Researcher: The binder covers a patch of strand, loop and helix on a viral zinc ribbon domain-containing protein.

The target is: MKDIKETIKMDTHWANQYYKNRKNELDNYENDPYKEGRVRSQECKTCFYLRNGLAMQAFTEYECKHCKKGCMHHNSRTPKYCPDCSTDLKACQKCGAEMD

The starting minibinder is: NPPPPIDYPAVVRAALEGRARRALRLVRAYSTEKLRLVAQAFRSLARSYDADGYDRNARNVAEFVRTLEEFIRRQ

This is the structural model for those sequences.
């Protein structure tokens, strides 16, 4: 028989874990500890540290919004630009914001 | 009849296991145009692993990409 107090304790644990994870993401955004790899991937700090939610592991075709070429990405969170255009524009591959 | 869809989970698994030739075997029957898209997608996967610090996974996927790109070039 499940004790309501134990249920509340478990739910409290997961609520606290969610807060800790969010705080860690904000700390990483501010400190940018993985900057070298992030910049190689052409992702801005917001996309790399704060928009890291779940994506379906479904290889997905997309069209680059700048050069209009057909491209393919390894998951369902398709980028706005292809790698070459992202580099040329100095814009985040995923969202199009200025690279930081 | 059009070829069946690529089994991407199987290709990913083979690449991550360091079995670049097995991964190639799973895709080599498809058109050169399709293979270039596959190579681009797996390159993005390798870059994602590299950025997240999964160095072995990044290396193994990159090896498959190199193997696939060489195959495309010889077509």
């Amino acid at each position: 028989m499940k004790d309501i107090k134990e249920t509340i304790k478990m739910d409290t644990h997961w609520a606290n874990q969610y807060y800790k994870n969010r705080k860690n993401e904000l700390d990483n955004y501010e400190n940018d500890p993985y900057k070298e790899g992030r910049v190689r991937s052409q992702e801005c700090k917001t996309c790399f540290y704060l928009r890291n939610g779940l994506a379906m592991q479904a290889f997905t075709e997309y069209e680059c919004k700048h050069c209009k070429k057909g491209c393919m990405h390894h998951n369902s969170r398709t980028p706005k630009y292809c790698p070459d255009c992202s580099t040329d524009l100095k814009a985040c591959q995923k969202c199009g914001a200025e690279m930081d | 009849n059009p070829p069946p869809p690529i089994d991407y989970p199987a290709v990913v698994r083979a690449a991550l296991e360091g079995r670049a030739r097995r991964a190639l075997r799973l895709v080599r029957a498809y058109s050169t145009e399709k293979l270039r898209l596959v190579a681009q997608a797996f390159r993005s996967l390798a870059r994602s692993y590299d950025a997240d610090g999964y160095d072995r996974n990044a290396r193994n996927v990159a090896e498959f990409v190199r193997t696939l790109e060489e195959f495309i070039r010889r077509q």

Modeller: The binder's third helix lies across the target's F59, M72 and H74, with salt bridges at either end, and its first helix also reaches F59. All structures and binding effects here are computed, not measured. Each design mutates the best binder so far, called the template.

Researcher: With Y to L at position 8 and K to R at position 34, is the complex more or less stable?

Modeller: Less stable, in the prediction. Binder Y8 rests against target F59, and binder K34 pairs with target E61. The charge survives and the aromatic ring goes, but the variant cannot be placed reliably, so the cause is unclear.

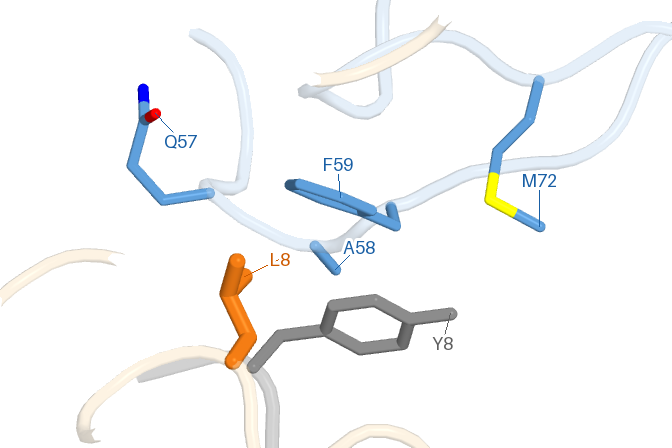
Y to L at position 8 near target F59 and M72, with the old side chain gray, the new orange and target residues blue. Dashes in these pictures mark polar contacts in a single prediction; some don't hold up in repeat predictions, and the text doesn't count them.

Researcher: Do R to A at position 28 and Q to M at position 40 make a weaker binder?

Modeller: A stronger one is predicted, and it becomes the template. Binder M40 still touches target C71 but gives up glutamine's hydrogen bond to the target's M72 backbone, while binder S44 gains one to the target's H74 backbone. Loop position 28 makes no lasting contact, though either mutation could contribute.

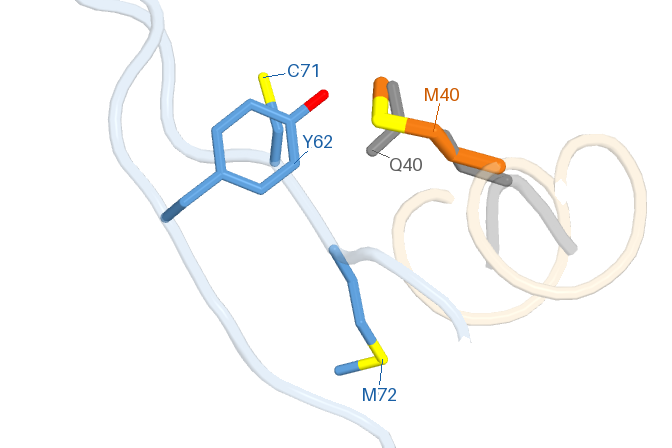
Q to M at position 40, beside target C71 and M72.

Researcher: With S to Q at position 44 and L to T at position 45, does the binder hold on differently?

Modeller: Yes, its predicted hold is far weaker. Binder S44 and the backbone of binder L45 hydrogen-bond to target H74, against which the leucine also packs. No dependable arrangement emerges; longer glutamine and branched threonine may fit poorly there.

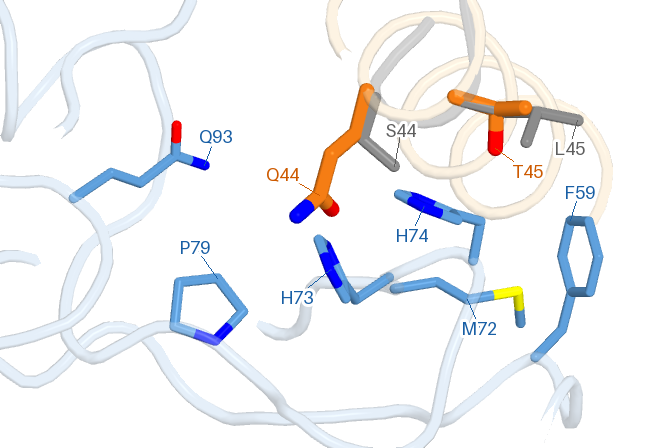
S to Q at position 44 and L to T at position 45, overlaid on the template's pose near target H74.

Researcher: How would you categorise F to M at position 42 with S to Q at position 44?

Modeller: Strongly affinity-reducing, as modelled. Binder M42 still meets target F59, but binder Q44 trades its hydrogen bonds with target H74 for contact with target P83. Binder L45 loses its backbone bond too, suggesting that small serine suits this spot.

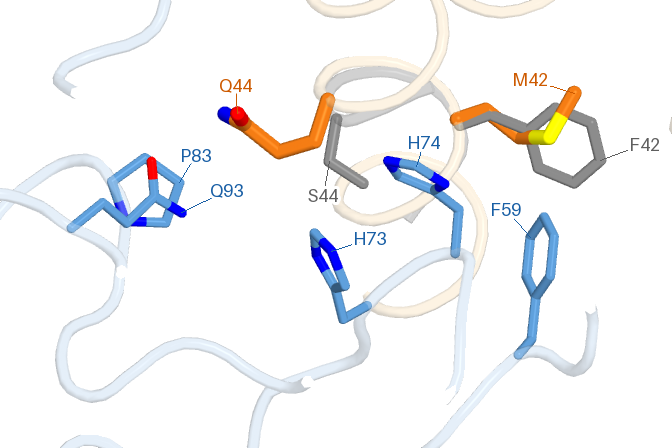
F to M at position 42 and S to Q at position 44, with target F59, H74 and P83.

Researcher: Is L to M at position 37 with D to Q at position 52 favourable or unfavourable?

Modeller: Unfavourable for predicted binding. Binder M37 adds contact with target E61, and binder M40 with target P83. However, position 52 stops brushing target F48, and binder S44 loses its bond to the target's H74 backbone, which may outweigh those gains.

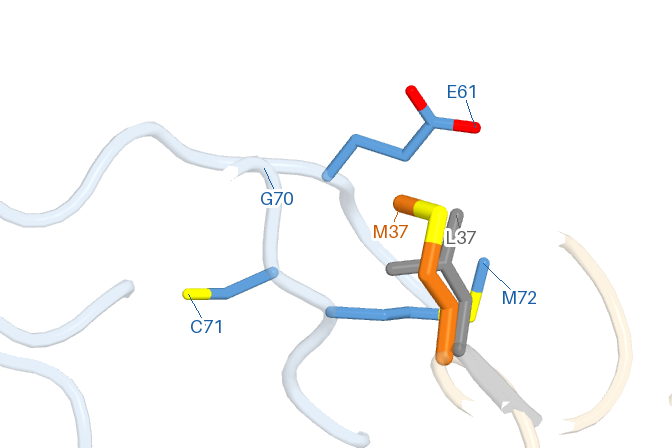
L to M at position 37, beside target E61, C71 and M72.

Researcher: Do K to T at position 34, L to I at position 37 and L to N at position 45 enhance binding?

Modeller: No, computed binding falls sharply, and the binder's placement is uncertain. Threonine cannot keep the salt bridge to target E61, and replacing both leucines probably disturbs packing on target C71, M72 and H74.

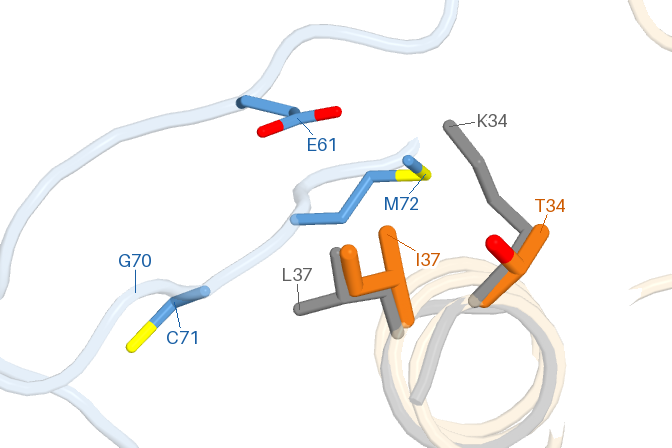
K to T at position 34 and L to I at position 37, overlaid on the template's pose near target E61 and M72.

Researcher: Would M to Q at position 40 and A to G at position 41 make the complex more or less stable?

Modeller: About equally stable, by prediction, so the template stays. Binder Q40 regains its bond to the target's M72 backbone. Glycine, lacking alanine's methyl group, only grazes target F59, M72 and H73. The mutations may be neutral or may cancel.

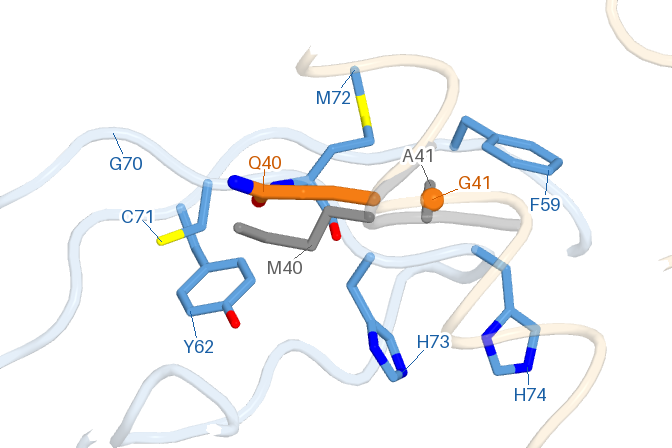
M to Q at position 40 and A to G at position 41, with target F59, C71, M72 and H73.

Researcher: Do Y to S at position 30 and A to G at position 41 weaken binding?

Modeller: They strengthen it, the prediction says, and both enter the template. Loop position 30 has no stable contact either way. Binder G41 touches the target only lightly, while binder M40 now reaches target M72. Glycine may let the helix settle closer, but its effect is not isolated.

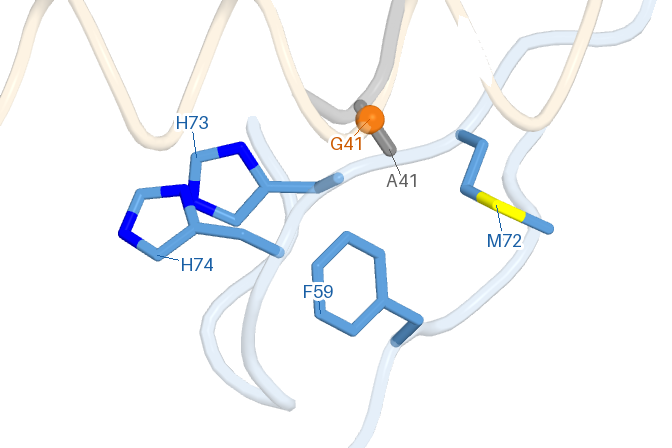
A to G at position 41, facing target F59, M72, H73 and H74.

Researcher: Does the hold change with G to M at position 41, F to Y at position 42 and D to M at position 52?

Modeller: Yes, much of the predicted hold goes, leaving no trustworthy placement. Even glycine at 41 skims target F59, M72, H73 and H74, so methionine may crowd them, though the other mutations could share the blame.

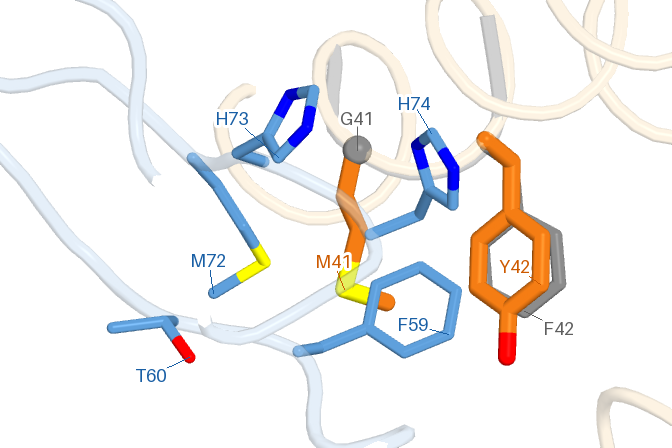
G to M at position 41 and F to Y at position 42, overlaid on the template's pose near target F59 and M72.

Researcher: Categorise L to F at position 37 with F to Y at position 42.

Modeller: Predicted to be strongly affinity-reducing. Binder F37 touches target G70 in place of C71, and binder Y42 stays on target F59. The salt bridge to target E61 disappears, binder Y8 leaves target M72, and binder V12 leaves target F59. The added bulk may displace the helices.

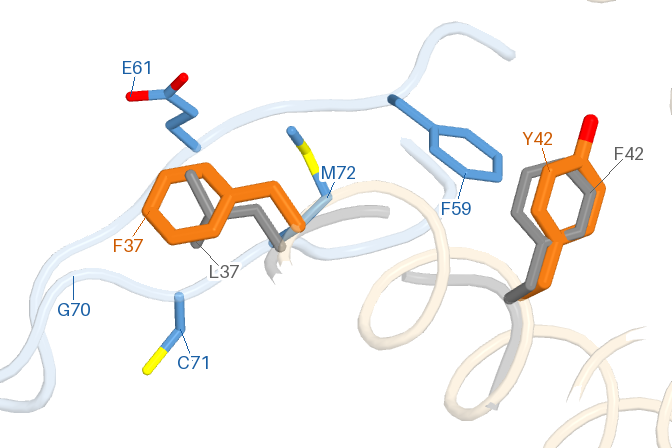
L to F at position 37 and F to Y at position 42, with target F59, E61, G70 and M72.

Researcher: Are G to A at position 41, R to I at position 47 and D to A at position 50 favourable?

Modeller: Unfavourable, as computed. Binder A41 and I47 pack more fully, the latter on target S41, but position 50 loses its salt bridge to target R40. Binder M40 also leaves target M72, and binder S44 releases the target's H74 backbone. The new packing apparently cannot compensate.

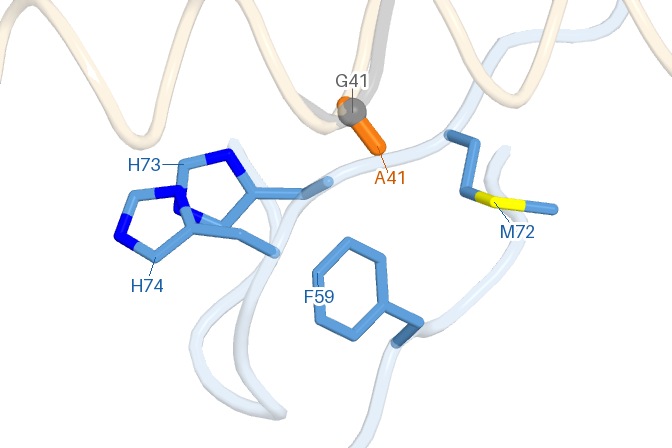
G to A at position 41, against target F59, M72 and H73.

Researcher: Do F to L at position 42 and S to R at position 48 enhance binding?

Modeller: No, they reduce predicted binding. Binder L42 keeps contact with target F59. Where serine only skims target H74, binder R48 packs against it and pairs with target E43, but also approaches target K94. Charge repulsion or the lost aromatic ring could be responsible.

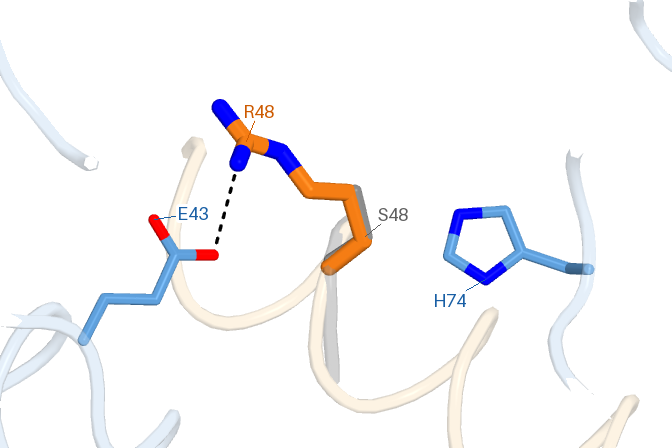
S to R at position 48, with target E43 and H74.

Researcher: With A to E at position 29, E to S at position 33 and D to Y at position 52, is the complex more or less stable?

Modeller: More stable, as modelled, and this becomes the template. Aspartate hardly reaches target F48, whereas binder Y52 packs against it and hydrogen-bonds to its backbone. That plausibly explains the gain, since positions 29 and 33 make no persistent contact, but all three change together.

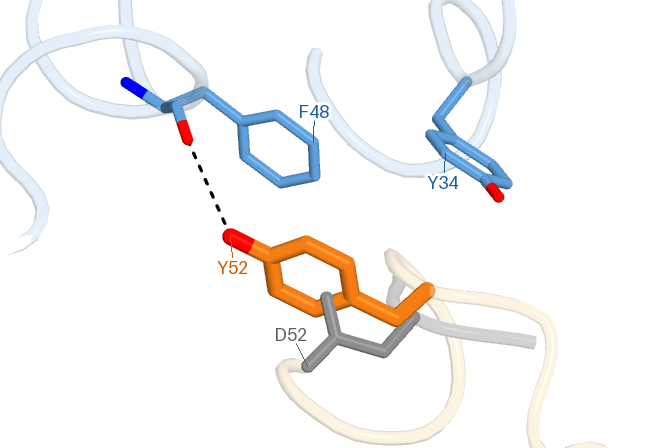
D to Y at position 52, beside target Y34 and F48.

Researcher: Is the binder weaker with R to E at position 13 and S to R at position 30?

Modeller: Not weaker, just equivalent in the prediction, and the template stays. Neither position engages the target steadily before or after, which probably explains the tolerance.

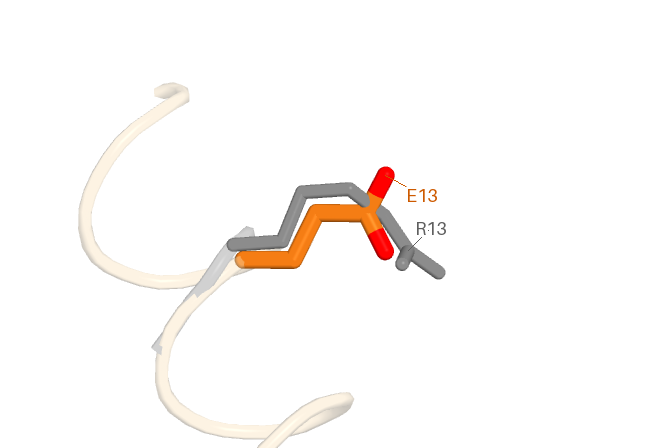
R to E at position 13, with no target residue close enough to draw.

Researcher: If we swap in Y to R at position 8 and L to V at position 37, does the hold change?

Modeller: Yes, it is expected to loosen greatly, with no convincing bound arrangement. Arginine puts charge where tyrosine meets target F59, and shorter valine may not span target E61, C71 and M72 as leucine does.

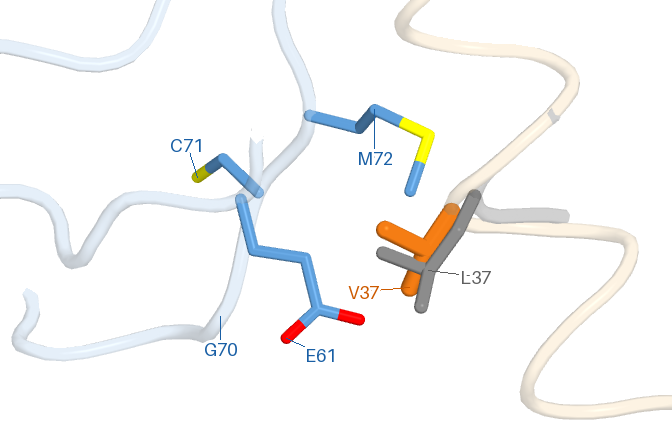
L to V at position 37, overlaid on the template's pose near target E61, C71 and M72.

Researcher: Which category fits V to F at position 38 with L to G at position 45?

Modeller: Strongly affinity-reducing, by prediction, and the binding geometry is unresolved. Binder V38 just brushes target M72, where phenylalanine may not fit. Glycine removes the side chain lying against target H74 and may loosen the helix.

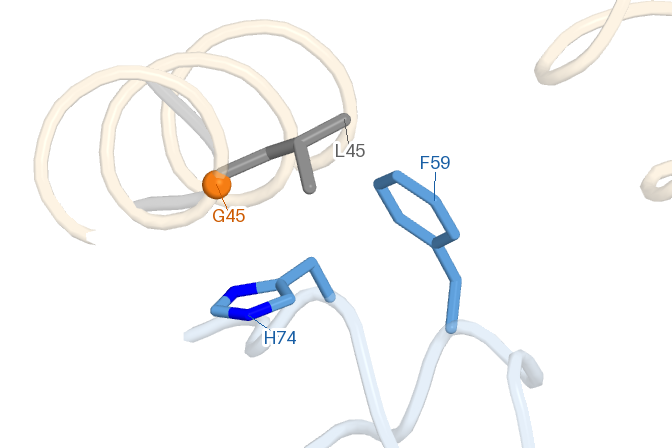
L to G at position 45, overlaid on the template's pose near target F59 and H74.

Researcher: Is A to I at position 51 with Y to W at position 52 favourable or unfavourable?

Modeller: Very unfavourable for modelled binding. Binder I51 touches target G37 and F48, as alanine does. Binder W52 keeps the packing on target F48 but loses tyrosine's bond to its backbone. The missing hydroxyl or the extra bulk could be the cost.

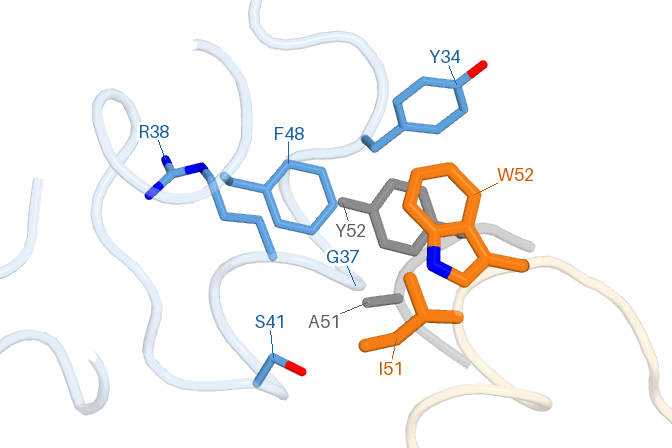
A to I at position 51 and Y to W at position 52, with target G37 and F48.

Researcher: Which design is best overall?

Modeller: The one carrying A28, E29, S30, S33, M40, G41 and Y52. It is predicted to bind far better than the start, with a confidently modelled interface.

Its sequence is: NPPPPIDYPAVVRAALEGRARRALRLVAESSTSKLRLVAMGFRSLARSYDAYGYDRNARNVAEFVRTLEEFIRRQ

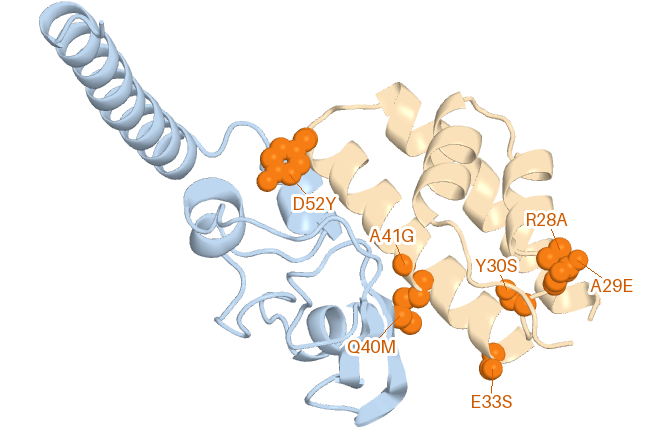
The final complex, with the target pale blue, the binder pale orange and side chains that differ from the start as orange spheres.

Researcher: What does this target want from a binder?

Modeller: The predictions favour a hydrophobic centre: binder Y8, V12 and F42 on target F59, and binder L37 and M40 on target C71 and M72. Position 41 seems best kept tiny, with small, polar S44 and nonpolar L45 of the binder holding target H74. On the flanks, they favour positive binder K34 opposite target E61, negative binder D50 opposite target R40, and small A51 with aromatic, hydrogen-bonding Y52 on the binder against target F48.

They disfavour designs that add bulk at binder positions 37, 44 or 51, put a long side chain at 41, shorten 45 or remove a salt bridge. Because the mutations come in groups, these preferences for single positions remain inferences.